Scientist: How does a nanobody grip a helical surface where leucines, valines and tyrosines lie among charged side chains? It has to cover the greasy parts without leaving polar groups unpartnered.

The target is an aryl-sulfate sulfotransferase from Undibacter mobilis, or possibly one domain of it: MNSAITKRSVLINGHKTSISLEDMFWHALKDIAAVQRVSATALLVQINQTRGATNLSSAVRQFVMAYYINLVSDLRKSLTPGARAA

The starting nanobody is: QVQLQESGGGLVQAGGSLRLSCAASGYTISSFHMGWYRQAPGKEREFVAAILGSIVYVYADSVKGRFTISRDNAKNTVYLQMNSLKPEDTAVYYCAAFRYPSSLNRYWGQGTQVTVSS

In silico complex, binder last:
Amino acid sequence: MNSAITKRSVLINGHKTSISLEDMFWHALKDIAAVQRVSATALLVQINQTRGATNLSSAVRQFVMAYYINLVSDLRKSLTPGARAA
Amino acid sequence: QVQLQESGGGLVQAGGSLRLSCAASGYTISSFHMGWYRQAPGKEREFVAAILGSIVYVYADSVKGRFTISRDNAKNTVYLQMNSLKPEDTAVYYCAAFRYPSSLNRYWGQGTQVTVSS
């Protein structure tokens, strides 16, 4: 696994900016966006809005970690077998 | 509408193997987290395994090292390879497609019976 940080240009609120992420975080961000049915750009806008003055790349890493930690916890909850797909 | 159809269940001797398949239609599996749950008679449904997005694999402790979840996006299908089967693995196995939070965004197949005999 290459842990090198890759610099990428993204558009946030009509402004080009740079984000520096390891490939694994970028891939995870895109995976989350796909499952949430939004673009990766829209998800970045959400992350940017919910972080104060701190580094956007750090905010993205924190978001990805929190998302999966919470989801793993959610998976283990006891569930009644539900419906067939409607 | 998400529709999930499991197959591959059956009767197998202890120590044997089975591979379950879950074919999805209505949406692509890349638009969901995908998983397997199981329910034995008189027990609550329990988590077995999941693929979260494309990169995170999670297993219940009781199946770790024996079961392997995988996916084939081209066939829109998720698999559960079950090796070293034990009578305790006897259950109806359900495929699930979900988004976080899963309590509001979960779809199930009809289930496939796995019976492990001595």
């Amino acid at each position: 696994m290459n842990s090198a940080i890759t610099k990428r240009s993204v558009l946030i609120n009509g402004h080009k900016t740079s984000i520096s992420l390891e490939d694994m975080f970028w891939h995870a961000l895109k995976d989350i966006a796909a499952v949430q049915r939004v673009s990766a750009t829209a998800l970045l806008v959400q992350i940017n809005q919910t972080r104060g003055a701190t580094n956007l790349s750090s905010a993205v890493r924190q978001f990805v970690m929190a998302y999966y930690i919470n989801l793993v916890s959610d998976l283990r909850k006891s569930l009644t077998p539900g419906a067939r797909a409607a | 509408q998400v529709q999930l159809q499991e197959s591959g269940g059956g009767l197998v001797q202890a120590g044997g193997s089975l591979r379950l398949s879950c074919a999805a239609s209505g949406y692509t599996i890349s638009s969901f987290h995908m998983g397997w749950y199981r329910q034995a008679p008189g027990k609550e449904r329990e988590f077995v395994a999941a693929i979260l997005g494309s990169i995170v694999y999670v297993y219940a402790d009781s199946v770790k090292g024996r079961f392997t979840i995988s996916r084939d996006n081209a066939k829109n299908t998720v698999y559960l390879q079950m090796n070293s089967l034990k009578p305790e693995d006897t259950a109806v196995y359900y495929c699930a497609a979900f988004r976080y939070p899963s309590s509001l965004n979960r779809y199930w197949g009809q289930g496939t019976q796995v019976t492990v005999s001595s």

Colleague: Every structure and effect here is a prediction, with no binding measurements behind it. Residues are numbered sequentially along each chain, not by an antibody scheme.

Scientist: The binder's Phe32, in CDR1, only grazes the target's Val35. What does leucine do in its place?

Colleague: It is predicted to leave binding about the same. Leucine also just grazes Val35, so this position probably contributes little. The starting sequence remains the working design.

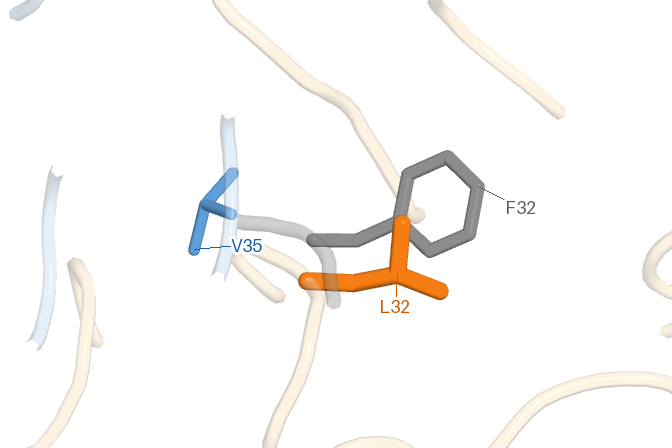
Leucine in place of Phe32 near the target's Val35, with the old side chain gray, the new one orange and target residues blue. These views use one predicted model apiece and draw its polar contacts as dashes; the text counts only contacts that most of the models share.

Scientist: Take proline in place of Gly53 in CDR2, with tryptophan in place of Phe98 in CDR3. The glycine brushes the target's Asp31, and the phenylalanine rests on its Leu71 and Leu75.

Colleague: The pair is predicted to diminish binding and is set aside. Proline meets Asp31 and Val35, and tryptophan keeps both leucines, but the binder's Ser102 loses its hydrogen bonds to the target's Asp74. Either a stiffer loop or a larger ring could be responsible.

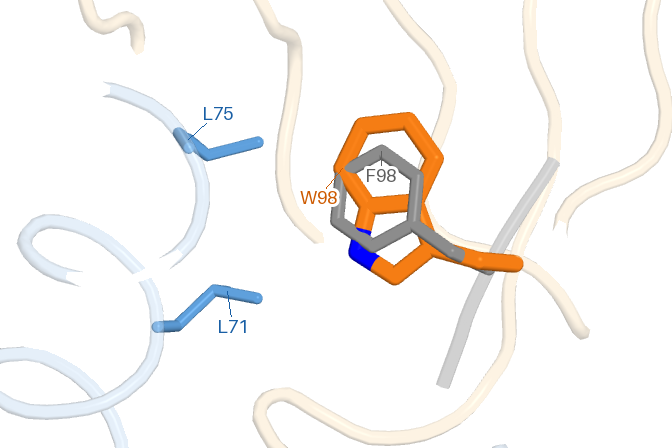
Tryptophan in place of Phe98, with the target's Leu71 and Leu75.

Scientist: What about methionine in place of Leu52 and leucine in place of Tyr100? Leu52 sits against the target's Tyr68, Leu71 and Leu75, while Tyr100 covers its Tyr67, Asn70, Leu71 and Asp74.

Colleague: These mutations are predicted to diminish binding, so neither stays. Methionine preserves the old contacts, whereas Leu100 leaves the tyrosine's patch and merely skims the target's Gln36. That makes the missing ring the likelier cause, though neither mutation appears alone.

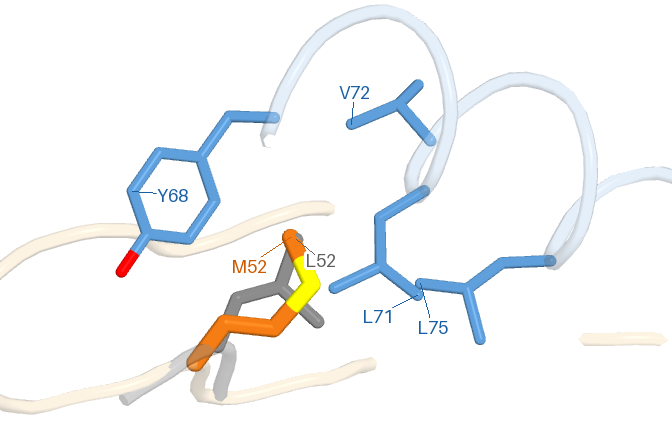
Methionine in place of Leu52, with the target's Tyr68, Leu71, Val72 and Leu75.

Scientist: Suppose we put tyrosine in place of Ser30 and leucine in place of Ala50. The old residues lightly touch the target's Val35 and Leu75, respectively.

Colleague: That design is predicted to diminish binding too, and we drop it. Tyrosine only brushes the target's Ala34 and Val35. Leu50 reaches Leu75, but the binder's Phe47 loses its hold there. The leucine may displace its neighbour, although the tyrosine could share the blame.

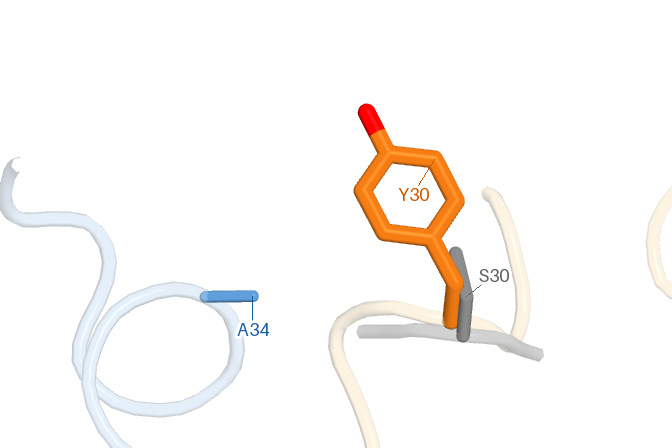
Tyrosine in place of Ser30, near the target's Ala34.

Scientist: In CDR2, Ile55 lies against the target's His27 and Ala28. How does phenylalanine fare in its place?

Colleague: Phenylalanine is predicted to boost binding, and it enters the working design. It keeps those contacts and extends to the target's Met24, so the broad ring probably covers more of this helix. The binder's framework residue Glu44 also settles against the target's Ser78, Leu79 and Pro81.

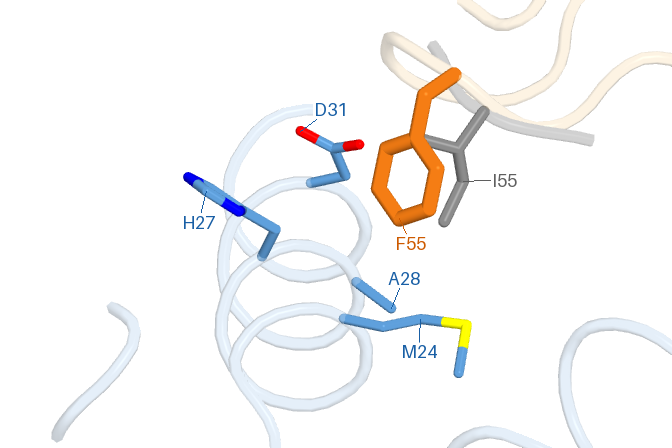
Phenylalanine in place of Ile55, with the target's Met24, His27, Ala28 and Asp31.

Scientist: Consider lysine in place of Met34, which has no stable target contact, with isoleucine in place of Val56, which leans on the target's Tyr68.

Colleague: Together they are predicted to boost binding, and both are carried forward. Lysine makes no lasting contact either, and isoleucine stays on Tyr68. Its extra carbon might fit the ring more snugly, but the contacts neither explain the gain nor show which mutation supplies it.

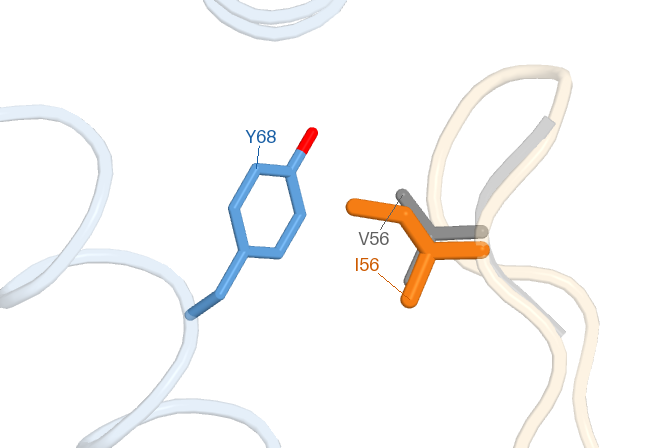
Isoleucine in place of Val56, beside the target's Tyr68.

Scientist: What happens with isoleucine in place of Phe98, whose ring lies on the target's Leu71 and Leu75?

Colleague: This mutation is predicted to boost binding and joins the working design. Surprisingly, isoleucine makes only glancing contact with the target's Val35 and Leu75. However, the backbone of the binder's Tyr100 gains a hydrogen bond to the target's Tyr67. A compact, branched side chain may let CDR3 settle more favorably.

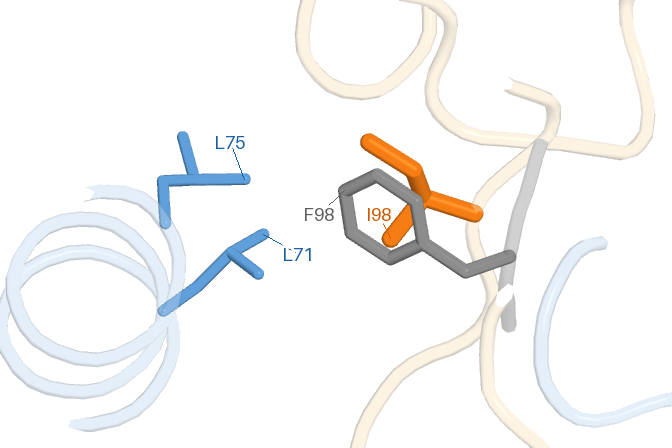
Isoleucine in place of Phe98, with the target's Leu71 and Leu75.

Scientist: Ser54 hydrogen-bonds to the target's Asp31 through both backbone and side chain, and Pro101 grazes its Gln36. What of tyrosine in place of Ser54 and glycine in place of Pro101?

Colleague: The combination is predicted to diminish binding and is not kept. Tyr54 retains only the backbone bond, and glycine still grazes Gln36. The binder's Tyr100 gains hydrogen bonds, but its Arg106 loses a salt bridge that the working design makes with the target's Asp74. Losing serine's well-placed hydroxyl or loosening CDR3 could each explain the result.

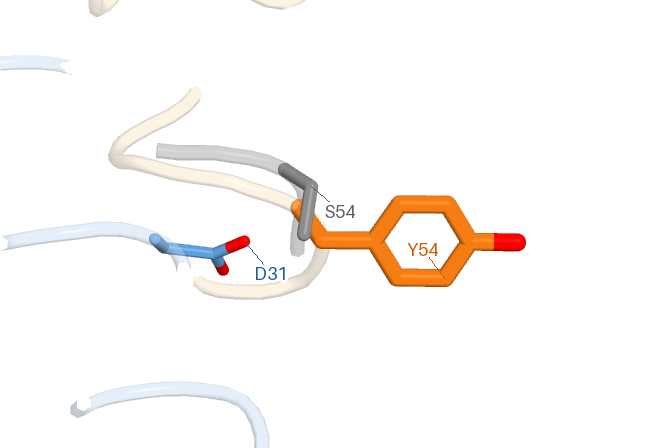
Tyrosine in place of Ser54, beside the target's Asp31.

Scientist: And tyrosine in place of Ser103, a CDR3 residue with no lasting target contact?

Colleague: Predicted binding is essentially unchanged. The tyrosine finds no steady partner either, which presumably leaves its ring nothing to contribute. Serine stays.

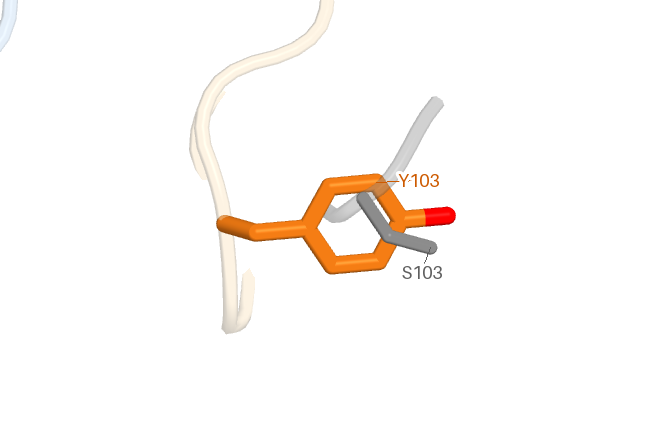
Tyrosine in place of Ser103, with the old binder laid onto the new pose and no target residue close enough to draw.

Scientist: Its neighbour Leu104 also lacks a steady contact. What does tryptophan do in its place?

Colleague: It is predicted to make little difference, so we keep leucine. Tryptophan does reach the target's Arg84, and aromatic rings can pair well with arginine. But that residue lies near the chain's end, where mobility may limit the benefit.

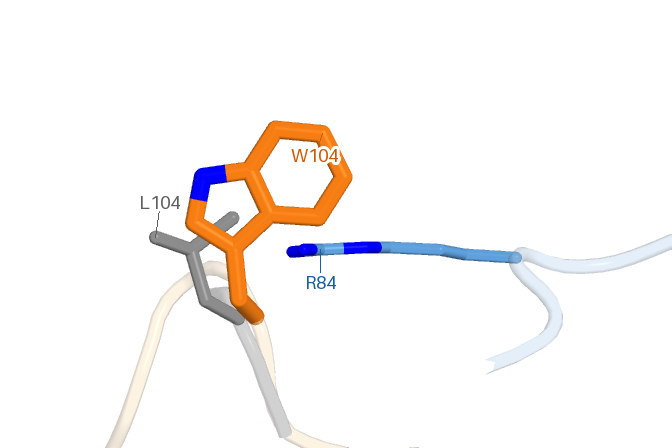
Tryptophan in place of Leu104, with the target's Arg84.

Scientist: What about asparagine in place of Gly53, which just brushes the target's Asp31?

Colleague: Asparagine is predicted to diminish binding, and glycine remains. The new side chain contacts Asp31 and hydrogen-bonds to the target's Tyr68. Meanwhile the binder's Ser54 loses its bonds to Asp31, and Phe55 slips off the target's Ala28. This turn seems to need glycine's small size or backbone freedom to position its neighbours.

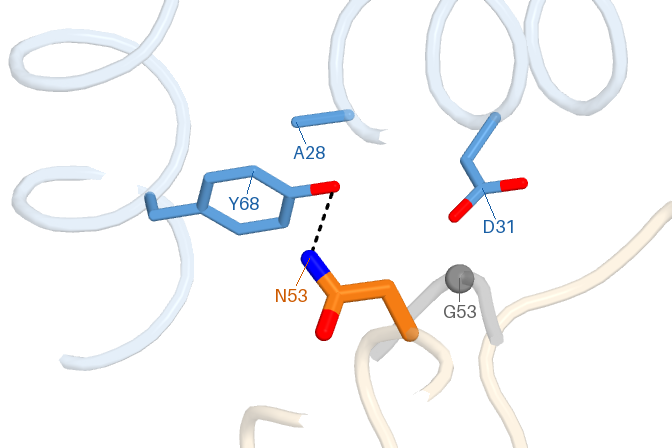
Asparagine in place of Gly53, with the target's Ala28, Asp31 and Tyr68.

Scientist: His33, in CDR1, touches the target's Val35, Tyr67 and Leu71 and hydrogen-bonds to that tyrosine. How does isoleucine do in its place?

Colleague: The swap is predicted to diminish binding, so histidine stays. Isoleucine keeps Val35 and Leu71 but loses Tyr67, and the binder's Leu52 comes away from the target's Leu75. Histidine probably suits this spot because it offers both a flat packing surface and a hydrogen-bonding nitrogen.

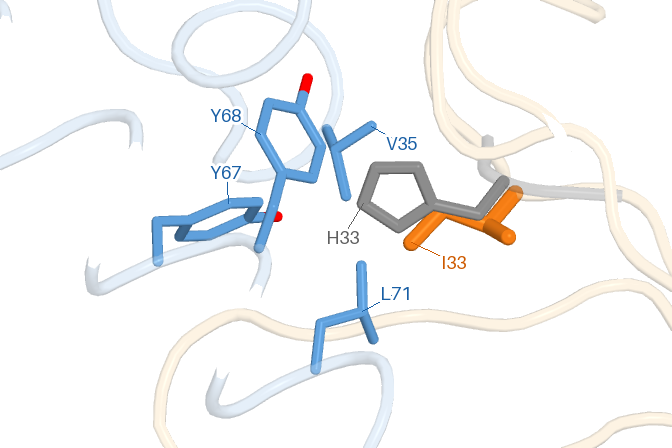
Isoleucine in place of His33, with the target's Val35, Tyr67, Tyr68 and Leu71.

Scientist: The binder's Arg99 lies against the target's Val35 and Arg37, bringing positive charges close together. What if tyrosine takes its place?

Colleague: Binding is predicted to hold about level, and arginine is retained. Tyrosine removes the like-charge pairing and both contacts and hydrogen-bonds to Arg37, but it gives up Val35. Those effects may cancel, or water may already screen the repulsion.

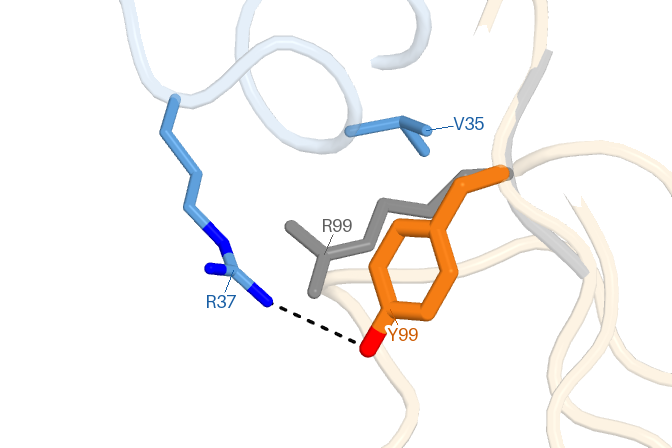
Tyrosine in place of Arg99, with the target's Val35 and Arg37.

Scientist: And leucine in place of Tyr107, which has no stable contact at the end of CDR3?

Colleague: No appreciable change in binding is predicted. Leucine stays clear of the target too, suggesting this position matters little to the interface. The working design keeps tyrosine.

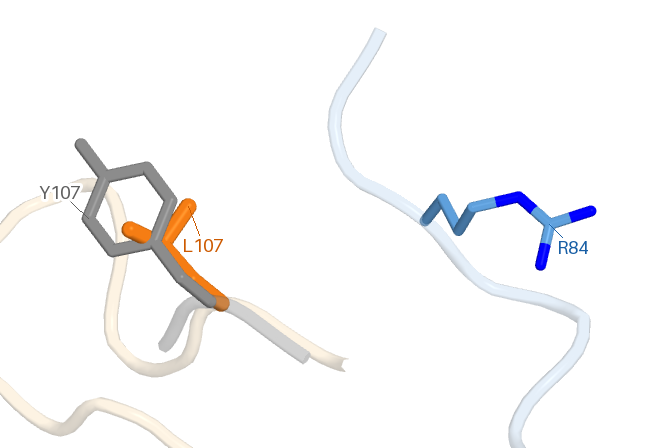
Leucine in place of Tyr107, with the target's Arg84.

Scientist: Take proline in place of Ser54, the hydrogen-bond partner of the target's Asp31, with leucine in place of Ile98, which skims its Val35 and Leu75.

Colleague: This design is predicted to diminish binding sharply and is discarded. Proline touches Asp31 but has neither a hydroxyl nor a backbone NH to donate to it, and the binder's Phe55 loses the target's Ala28. Leucine skims the same residues as isoleucine. The lost hydrogen bonds are the likelier cause, though leucine's different branching may contribute.

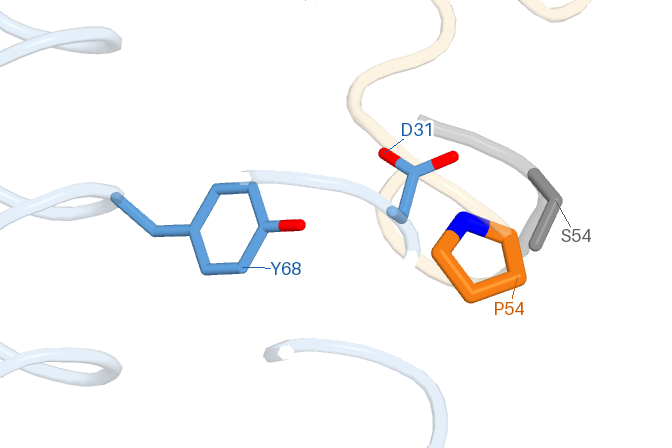
Proline in place of Ser54, with the target's Asp31 and Tyr68.

Scientist: How about lysine in place of Gly53 and phenylalanine in place of Tyr59? The glycine grazes the target's Asp31, and the tyrosine's backbone hydrogen-bonds to its Arg76.

Colleague: They are predicted to diminish binding greatly, so neither is adopted. Phenylalanine keeps the backbone bond, and lysine forms a salt bridge with Asp31. Yet the binder's Phe55 loses the target's Met24 and His27, and its His33 no longer packs against the target's Tyr67. Crowding at position 53 would fit the asparagine and proline designs, although this pair does not isolate it.

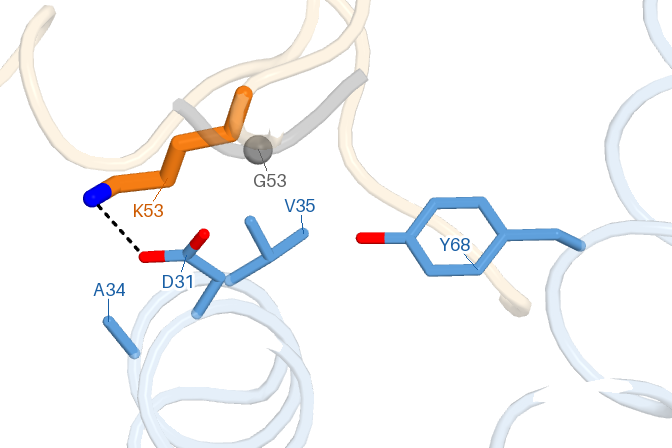
Lysine in place of Gly53, with the target's Asp31, Ala34, Val35 and Tyr68.

Scientist: Which design comes out best overall?

Colleague: The one carrying Lys34, Phe55, Ile56 and Ile98. Its mutations are predicted to boost binding greatly over the start, and its interface is modelled with confidence.

Its sequence is: QVQLQESGGGLVQAGGSLRLSCAASGYTISSFHKGWYRQAPGKEREFVAAILGSFIYVYADSVKGRFTISRDNAKNTVYLQMNSLKPEDTAVYYCAAIRYPSSLNRYWGQGTQVTVSS

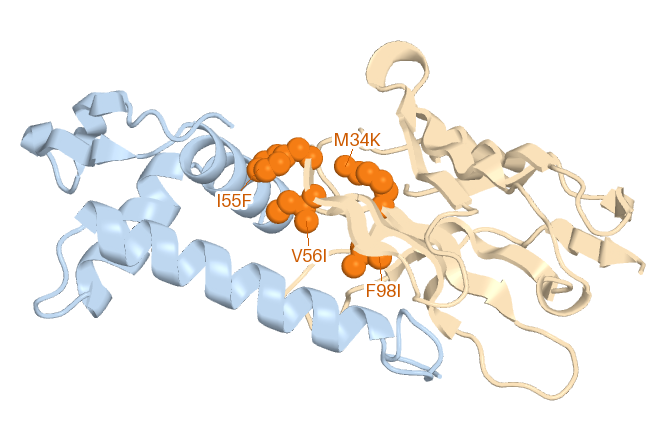
The whole final complex, with the target pale blue, the binder pale orange and side chains that differ from the start as orange spheres.

Scientist: So what does this target want from a binder?

Colleague: The predictions favor nonpolar cover for the target's Tyr68, Leu71, Val72 and Leu75, supplied by the binder's Phe47, Leu52, Ile56 and Val58. They favor an aromatic ring at binder position 55 over the target's Met24, His27 and Ala28, and isoleucine over phenylalanine at binder position 98. Around the target's Tyr67, they favor rings that can also hydrogen-bond, as in the binder's His33, with its Tyr100 lying alongside.

At the acidic spots, the favored design pairs the binder's Ser54 with the target's Asp31, and its Arg106 with the target's Asp74. The predictions argue against replacing the binder's Gly53, removing hydrogen-bond donors at position 54, or putting aliphatic residues at 33 or 100, though the evidence for 54 and 100 comes from paired mutations. Larger rings at 103 or 104 bring no predicted gain, and a new contact appears to be a poor trade when it unseats its neighbours.